Target, an ArsR/SmtB family transcription factor from Gammaproteobacteria: MSLPTSESLCSPQLFFKALAEPTRLKIILLLFKKTELCVCDFTQVFAMEQPRISRYLAELKGFDLIVGERRGKWVYYRLNINAGDWRYDVIQTTLAQQADFIKTELATLLSADNCC

Starting antibody Fv: VH: QVQLPESGPRLVKPSETLSLTCSVSGEPMYYVHDQWTWIRQHPGKGLEWIGNIDVIEMTNYSPSLKTRLTISIDTSKNQFYLRLNSATAADTAVYYCARMKGHIGDGGGRFNRIDVWGQGTTVTVSS VL: DIVMTQSPLSLPVTPGEPASISCRSSQSLLKYRGPQQLDWYLQKPGQSPQLLIYLVSKRYSGVPDRFSGSGSGTYFTLKISRVEAEDVGVYYCMQSNQLPYTFGQGTKVEIK

Modelled complex:
Amino acid sequence: MSLPTSESLCSPQLFFKALAEPTRLKIILLLFKKTELCVCDFTQVFAMEQPRISRYLAELKGFDLIVGERRGKWVYYRLNINAGDWRYDVIQTTLAQQADFIKTELATLLSADNCC
Amino acid sequence: QVQLPESGPRLVKPSETLSLTCSVSGEPMYYVHDQWTWIRQHPGKGLEWIGNIDVIEMTNYSPSLKTRLTISIDTSKNQFYLRLNSATAADTAVYYCARMKGHIGDGGGRFNRIDVWGQGTTVTVSS
Amino acid sequence: DIVMTQSPLSLPVTPGEPASISCRSSQSLLKYRGPQQLDWYLQKPGQSPQLLIYLVSKRYSGVPDRFSGSGSGTYFTLKISRVEAEDVGVYYCMQSNQLPYTFGQGTKVEIK
């Protein structure tokens, strides 16, 4: 079994595989709408412990779909997908047509104090 | 070519609800980062941002109007709406609908700008 | 709220000469990531406003190169290198760095 190449990380199959898990998909949709979020935003939104959230983020980072940046003691994440990328349009259409999928999570983000 | 005509009653009595419709043509309401926006301009005065809505129905309201203000959207009709309850003479203004085009920059920062304005409609609140 | 303060509020100009309008914000518009969201709009007499400059210094499509924007932090400037008669109207700066979005009071540019 050979290791994936950089070309396979951009493949449609790997992209949709990354999004096939509900929590990973929600993280991607939330980052698409809110531009950047930190780990504690995700712990509040999903009501999960930080180590579990960090595993999902590490998986998405492994798919090359997000990048993290440390600011003090917190890491902030954003999408590694720009306008003009076909994956941008897939995420855009998904959120525009299926916003109810993250309705609860969005409501929590809008009502919560900034924890970072 | 995107156009944003405003429509609604031009005269509103005090204590009644000011209601306006913005009909969007030229492009569908699609991108979740676009902010469908209301701005007003009092007679002889400057511009005031009132609030906005996006296609997933997230709203932001000016704090000074928030208790009286409702903005709604119907993407199937390509329209968004303004309701301002309990109108007073201080609400007399030209009302503009506008599109704030949303974009995520190369560095990951979000930015927006008003790239399209409606023609404006004058609403007078008077007994 | 970020208060935007323009100076001058009235600017009589002679065609062919330069003009300069300043805009001050009550809070810095610098961000950890991404550009400062400071825009300039022109409202010509009897018209809706139109975008001239966004992100401090970027000219919008179709805007003549005699218009330029600059600044950072709390102080921003719109310059017209050579004023033309069609440039009359009211100029507004606007910040969309944070809610609520706010405009300056406007600068009325007139031919003297």
């Amino acid at each position: 079994m050979s290791l994936p190449t950089s070309e396979s990380l951009c493949s449609p199959q790997l992209f949709f595989k990354a999004l096939a898990e509900p929590t990973r998909l929600k993280i991607i949709l939330l980052l698409f709408k809110k531009t950047e979020l930190c780990v504690c935003d995700f712990t509040q939104v999903f009501a999960m412990e930080q180590p579990r959230i960090s595993r999902y983020l590490a998986e998405l980072k492994g798919f090359d779909l997000i990048v993290g940046e440390r600011r003090g003691k917190w890491v902030y994440y954003r999408l590694n997908i720009n306008a003009g990328d076909w994956r941008y349009d897939v995420i855009q259409t998904t959120l525009a047509q299926q916003a109810d999928f993250i309705k609860t999570e969005l409501a929590t983000l809008l009502s919560a104090d900034n924890c970072c | 070519q995107v156009q944003l005509p405003e429509s609604g009653p031009r005269l509103v009595k005090p204590s009644e609800t000011l209601s306006l419709t913005c009909s969007v043509s030229g492009e569908p309401m699609y991108y979740v980062h676009d902010q469908w926006t209301w701005i007003r301009q009092h007679p002889g005065k400057g511009l005031e941002w009132i609030g906005n809505i996006d296609v997933i129905e997230m709203t932001n309201y000016s704090p000074s109007l928030k208790t009286r203000l409702t903005i709604s959207i119907d993407t199937s009709k390509n329209q968004f709406y303004l309701r301002l309850n309990s109108a007073t003479a201080a609400d007399t203004a030209v009302y503009y609908c506008a599109r704030m085009k949303g974009h995520i920059g190369d560095g990951g920062g979000r930015f927006n700008r008003i790239d399209v304005w409606g023609q404006g409609t004058t609403v007078t609140v008077s007994s | 709220d970020i208060v935007m303060t323009q100076s001058p509020l009235s600017l009589p100009v002679t065609p062919g000469e330069p003009a300069s309008i300043s805009c001050r914000s009550s809070q810095s518009l610098l961000k950890y990531r991404g550009p400062q969201q400071l825009d300039w709009y022109l409202q010509k007499p009897g018209q809706s406003p139109q975008l001239l400059i966004y992100l401090v210094s970027k000219r919008y499509s179709g805007v003549p190169d005699r218009f330029s924007g600059s600044g950072s932090g709390t102080y921003f400037t719109l310059k017209i290198s050579r004023v033309e008669a069609e440039d009359v109207g009211v100029y507004y700066c606007m910040q969309s760095n944070q809610l609520p979005y706010t405009f300056g009071q406007g600068t009325k540019v007139e031919i003297k």

HC and LC mark the antibody's heavy and light chains, each numbered sequentially; residues without either label belong to the target. The site spans helical residues including F32, K33 and Y88 to A99, loop residues T35 and I81 to A83, and a charged strand patch of E69, R71 and R78. Every structure and outcome here is computed, and none is measured. Each variant is compared with the parent, the best design so far.

## Variant 1

What do HC Y31I and HC I104L do together?

Prediction: The pair is predicted to improve binding and becomes the parent. HC I104, in CDR-H3, had no steady contact, whereas leucine packs against N82, A83 and Y88. HC R110 gains a hydrogen bond to Y88, while HC position 31 loosens its contact with Q92. The new packing is a plausible cause, though neither edit is tested alone here.

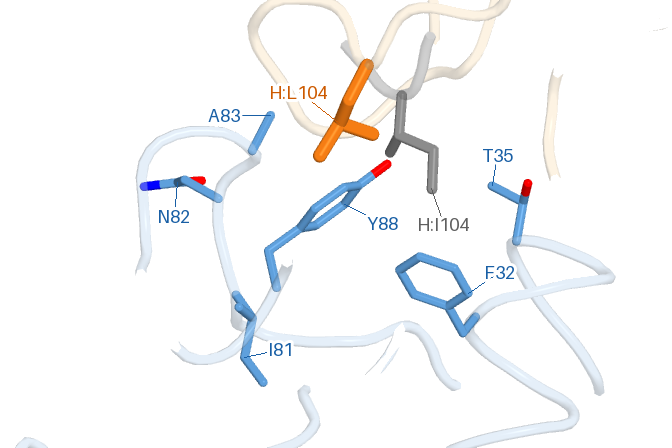
HC I104L near N82, A83 and Y88, with the old side chain gray, the new one orange and target residues blue. In every panel, a dashed line is a polar contact in that particular model; a bond that most other predictions lack is treated as absent in the text.

## Variant 2

How do HC G108L and HC R110K fare?

Prediction: Predicted binding holds level, and the parent stays. Leucine loses the glycine's faint contacts with T35 and R78. Lysine gives up arginine's hydrogen bonds to T35 and Y88 and sits near the like-charged K33. New hydrogen bonds to Y88 from HC H33 and the HC L104 backbone may compensate.

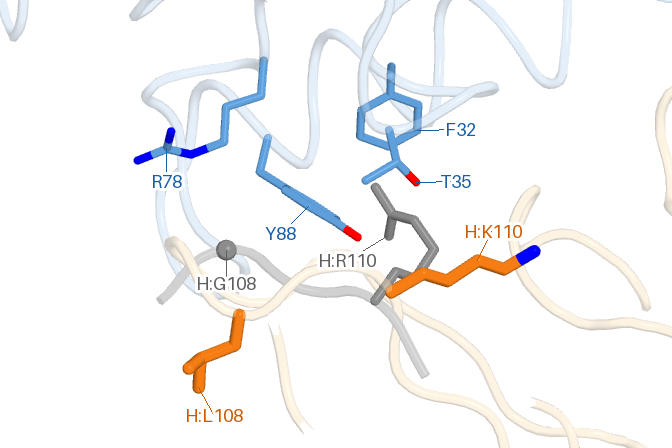
HC R110K and HC G108L with F32, T35, R78 and Y88.

## Variant 3

What follows from HC V32S with HC G107S?

Prediction: These edits are predicted to impair binding severely, leaving no reliable pose. The parent's HC V32 packs against F32, Q92, L95 and A96, a largely nonpolar patch that probably suits serine poorly. HC G107 hydrogen-bonds to R78 through its backbone, which a side chain could disturb. Either edit could be responsible.

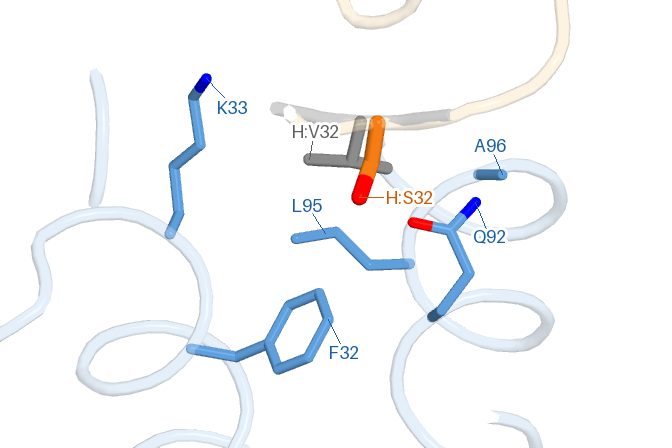
HC V32S overlaid on the parent's pose, among F32, K33, Q92, L95 and A96.

## Variant 4

What happens with HC Y30E and HC G109N?

Prediction: Little change in binding is expected. Glutamate keeps the backbone hydrogen bond to Q92 but loses tyrosine's hydrogen bond to T93 and its packing on Q92, T93 and A96. Asparagine loses the glycine's light touch on R78. The tyrosine ring appears dispensable, at least in this pairing.

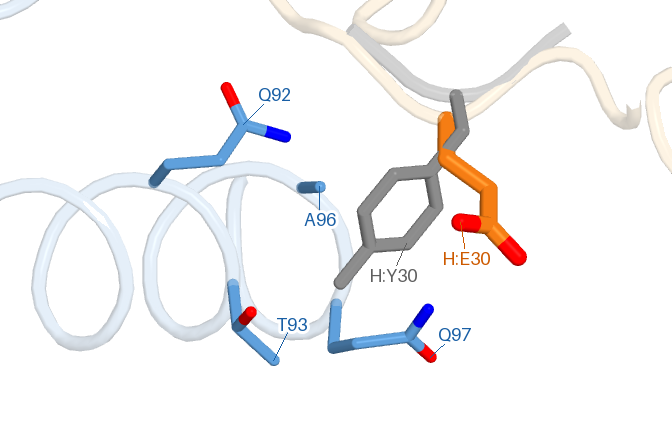
HC Y30E beside Q92, T93, A96 and Q97.

## Variant 5

What does HC G109R do alone?

Prediction: It is predicted to impair binding sharply, and the complex cannot be modelled with confidence. The glycine lies at the edge of R78. Since asparagine was tolerated in variant 4, arginine's greater length or its positive charge near R78 is the likelier problem than losing glycine.

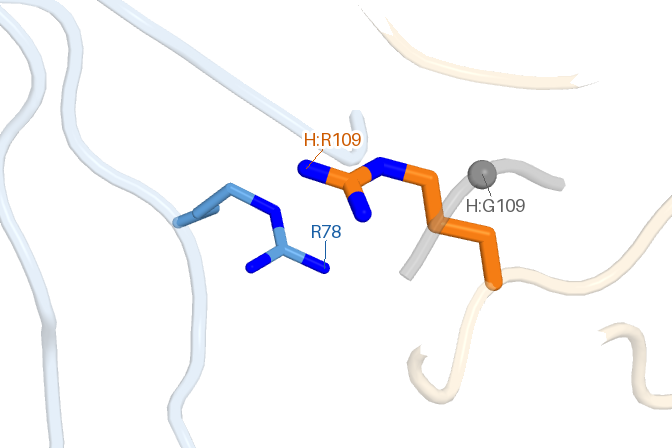
HC G109R overlaid on the parent's pose, next to R78.

## Variant 6

How does HC I31V combine with LC Y32Q?

Prediction: The combination is predicted to impair binding. Glutamine loses the tyrosine's hydrogen bond to E69 and its packing on E69 and R71. Valine grazes Q92 as isoleucine did, but HC V32 stops packing on Q92 and HC L104 leaves N82. This variant cannot separate the two edits.

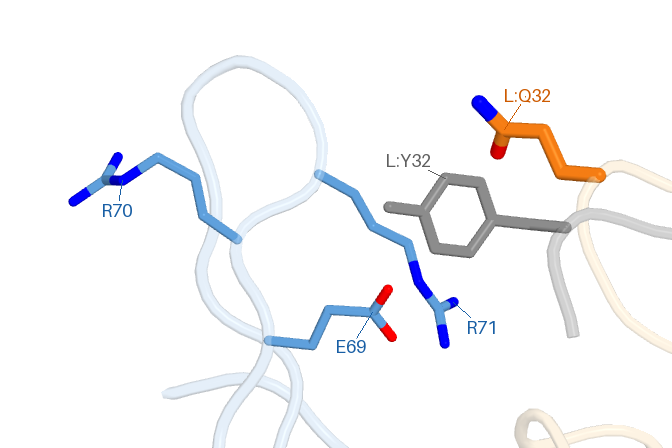
LC Y32Q beside E69, R70 and R71.

## Variant 7

What is the effect of LC Y32F?

Prediction: Modelled binding is essentially unchanged. Phenylalanine still packs on E69 and R71 but lacks the hydroxyl that bonded to E69, suggesting that this hydrogen bond adds little.

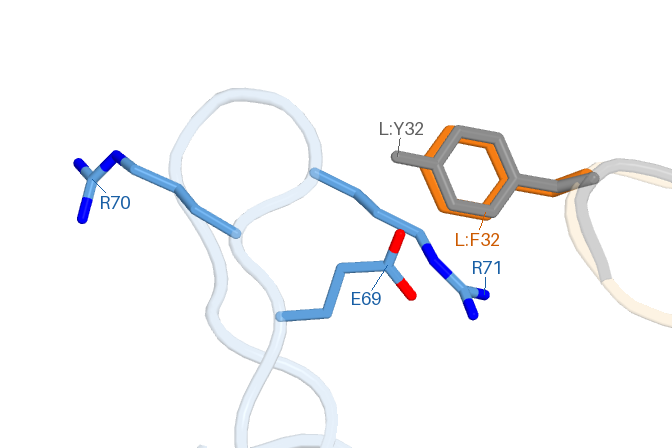
LC Y32F beside E69, R70 and R71.

## Variant 8

What comes of HC I56R with HC R110F?

Prediction: A large loss of binding is predicted, with no dependable pose. HC I56 packs on K33, L95 and A99, so arginine would bring positive charge to a nonpolar surface beside a lysine. Phenylalanine cannot make HC R110's hydrogen bonds to T35 and Y88, though losing those was tolerated in variant 2. That points tentatively to HC I56R, without clearing the bulky ring.

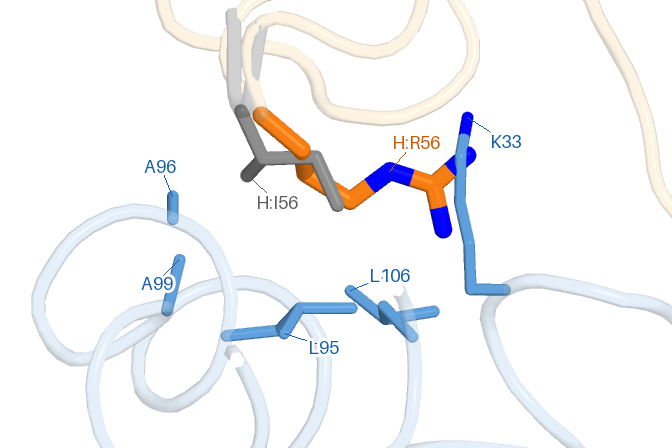
HC I56R overlaid on the parent's pose, near K33, L95, A99 and L106.

## Variant 9

Where do HC G108S and LC Y32G lead?

Prediction: They leave predicted binding about the same. Serine only brushes R78. Glycine removes the tyrosine's contacts with E69 and R71, while LC R33 gains packing on E69. Even the ring seems optional at LC position 32.

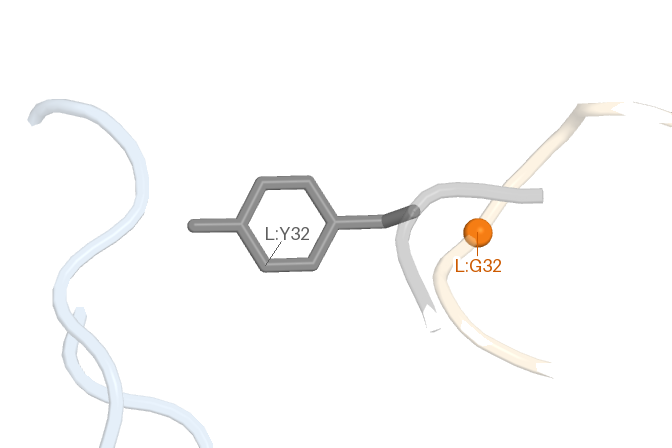
LC Y32G, with the parent overlaid on the variant's pose and no target residue close enough to draw.

## Variant 10

How does LC Y32W compare?

Prediction: No real shift in binding is computed. Tryptophan keeps a hydrogen bond to E69 and packs on R71, much as tyrosine did. HC R110 trades its bond to Y88 for packing on T35. The larger ring brings no evident benefit.

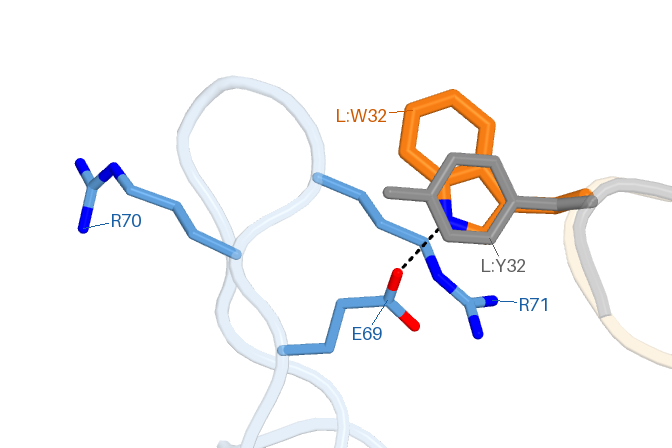
LC Y32W beside E69, R70 and R71.

## Variant 11

What does HC I31V do by itself?

Prediction: This edit is predicted to impair binding heavily. Valine packs on Q92, which isoleucine only grazed, but HC Y30 loses its backbone hydrogen bond to Q92 and HC L104 loses N82. The contacts hardly explain so large a drop. The result does suggest that valine caused the loss in variant 6.

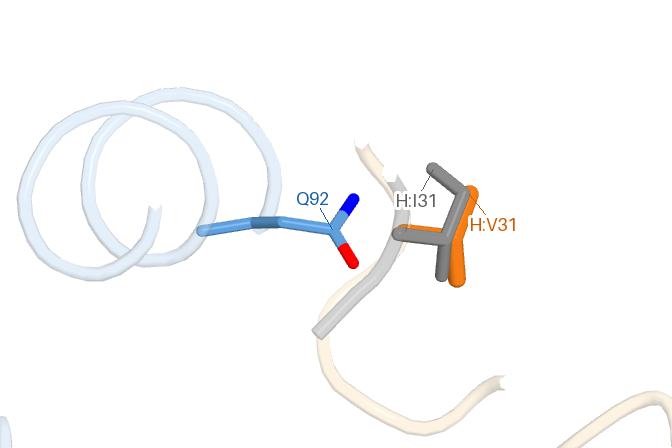
HC I31V next to Q92.

## Variant 12

What results from HC V32G and HC D54E?

Prediction: Predicted binding falls steeply, and no trustworthy pose emerges. Glycine removes the side chain that packs among F32, Q92, L95 and A96. Glutamate keeps the charge of HC D54, but its extra length may misplace the salt bridge with K33. Both variants that replace HC V32 fare badly, although each carries a second edit.

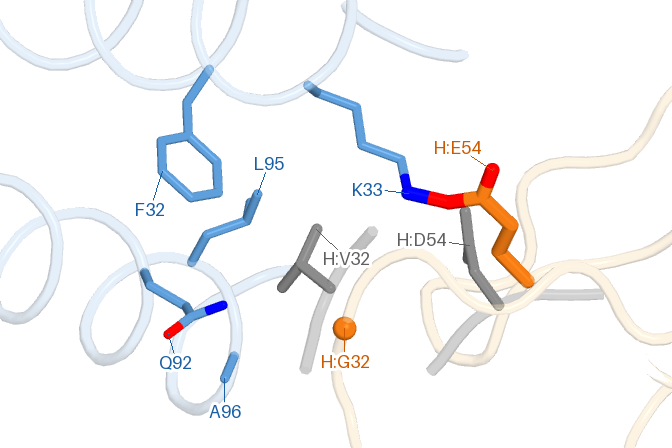
HC V32G and HC D54E with F32, K33, Q92, L95 and A96.

## Variant 13

What does HC L104W change?

Prediction: Tryptophan is predicted to improve binding, and this variant becomes the parent. Leucine packed on N82, A83 and Y88; the indole packs on F32, L79 and Y88 and hydrogen-bonds to the I81 backbone. HC H33 replaces HC R110 in bonding to Y88, and HC D106 gains a bond to the A83 backbone. This pocket appears to suit a broad ring with a hydrogen-bond donor.

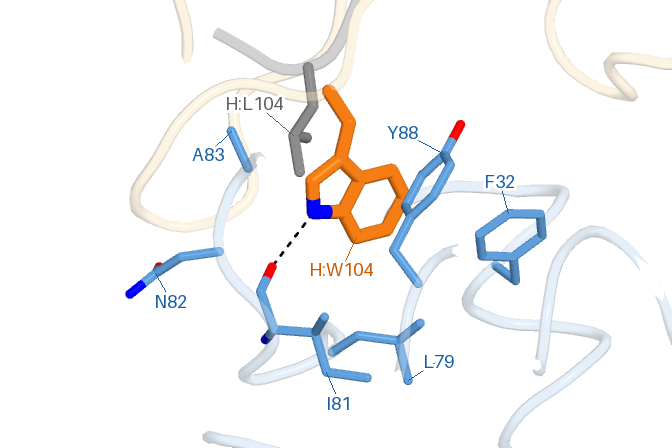
HC L104W among F32, L79, I81, N82, A83 and Y88.

## Variant 14

What happens when HC I31Y restores the starting residue?

Prediction: Expected binding stays level, so isoleucine remains. In this parent, both side chains pack on Q92. That hints that HC I104L drove the gain in variant 1, though the background has since changed.

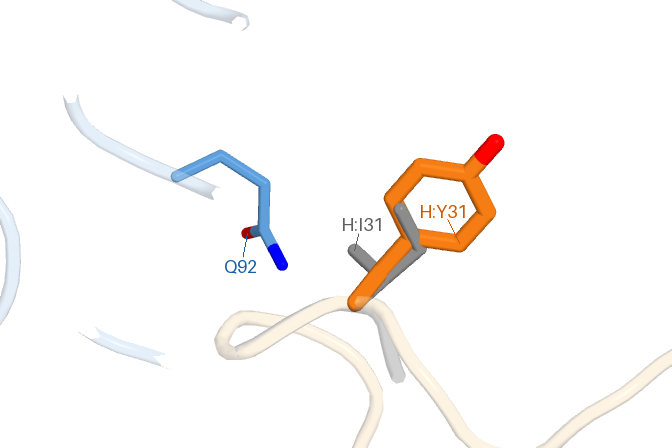
HC I31Y next to Q92.

## Variant 15

How do HC G105L and HC R110L fare together?

Prediction: Together they are predicted to improve binding, and both are carried forward. HC L105 lightly touches I81 as well as the A83 that glycine grazed. HC L110 still packs on T35 but drops arginine's hydrogen bonds to T35 and the K33 backbone, and HC V32 also loses contact with K33. Removing positive charge near K33 may help, but the contacts give no clear explanation and neither edit is isolated.

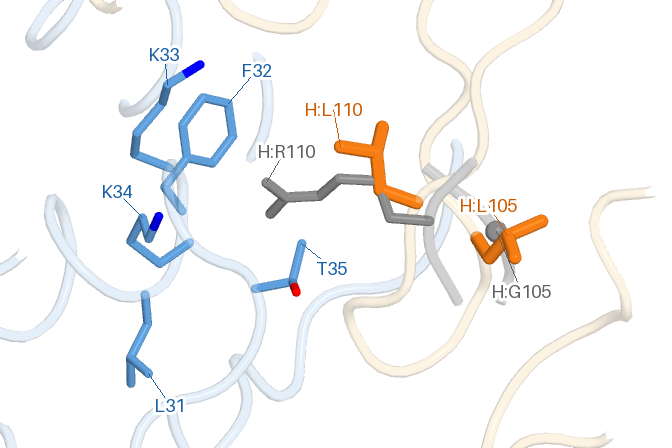
HC R110L and HC G105L with F32, K33, K34 and T35.

## Variant 16

What is the effect of HC W104F with HC D106T?

Prediction: The pair is predicted to impair binding. Phenylalanine retains L79 and Y88 but loses the packing on F32 and the bond to the I81 backbone. Threonine retains N82 but loses the bond to the A83 backbone. HC V32 regains K33, apparently too little to offset these losses, which could act separately or together.

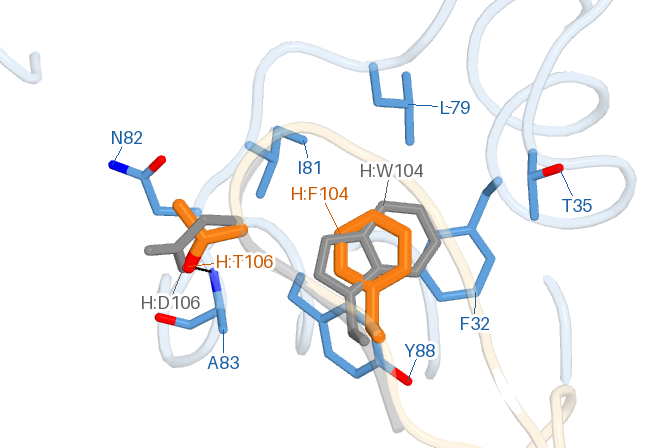
HC W104F and HC D106T with F32, L79, I81, N82, A83 and Y88.

## What the target favors

The best design is variant 15: VH: QVQLPESGPRLVKPSETLSLTCSVSGEPMYIVHDQWTWIRQHPGKGLEWIGNIDVIEMTNYSPSLKTRLTISIDTSKNQFYLRLNSATAADTAVYYCARMKGHWLDGGGLFNRIDVWGQGTTVTVSS VL: DIVMTQSPLSLPVTPGEPASISCRSSQSLLKYRGPQQLDWYLQKPGQSPQLLIYLVSKRYSGVPDRFSGSGSGTYFTLKISRVEAEDVGVYYCMQSNQLPYTFGQGTKVEIK

It carries HC Y31I, I104W, G105L and R110L, and is predicted to bind far better than the start, with a confidently modelled interface.

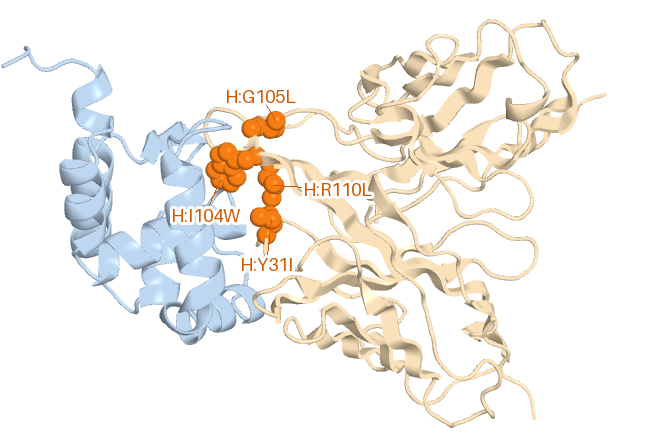
The final complex, with the target pale blue, the binder pale orange and side chains that differ from the start as orange spheres.

The predictions favor nonpolar packing supported by hydrogen bonds to the target's backbone. The clearest preference is tryptophan at HC 104, between F32, L79 and Y88 and within reach of I81. The helical surface appears to want HC V32 and HC I56, with HC D54 pairing with K33, although these were only edited in pairs. HC H33 and HC M58 also carry contacts but are untested.

In CDR-H3, the predictions support keeping HC D106 and HC G107, and favor leucines at HC 105 and 110 as a pair. LC 32 accepts rings of several sizes or even glycine, and HC 30 and 108 also seem permissive. They argue against valine at HC 31 and arginine at HC 109 and, less certainly, against shrinking HC V32 or placing positive charge at HC 56.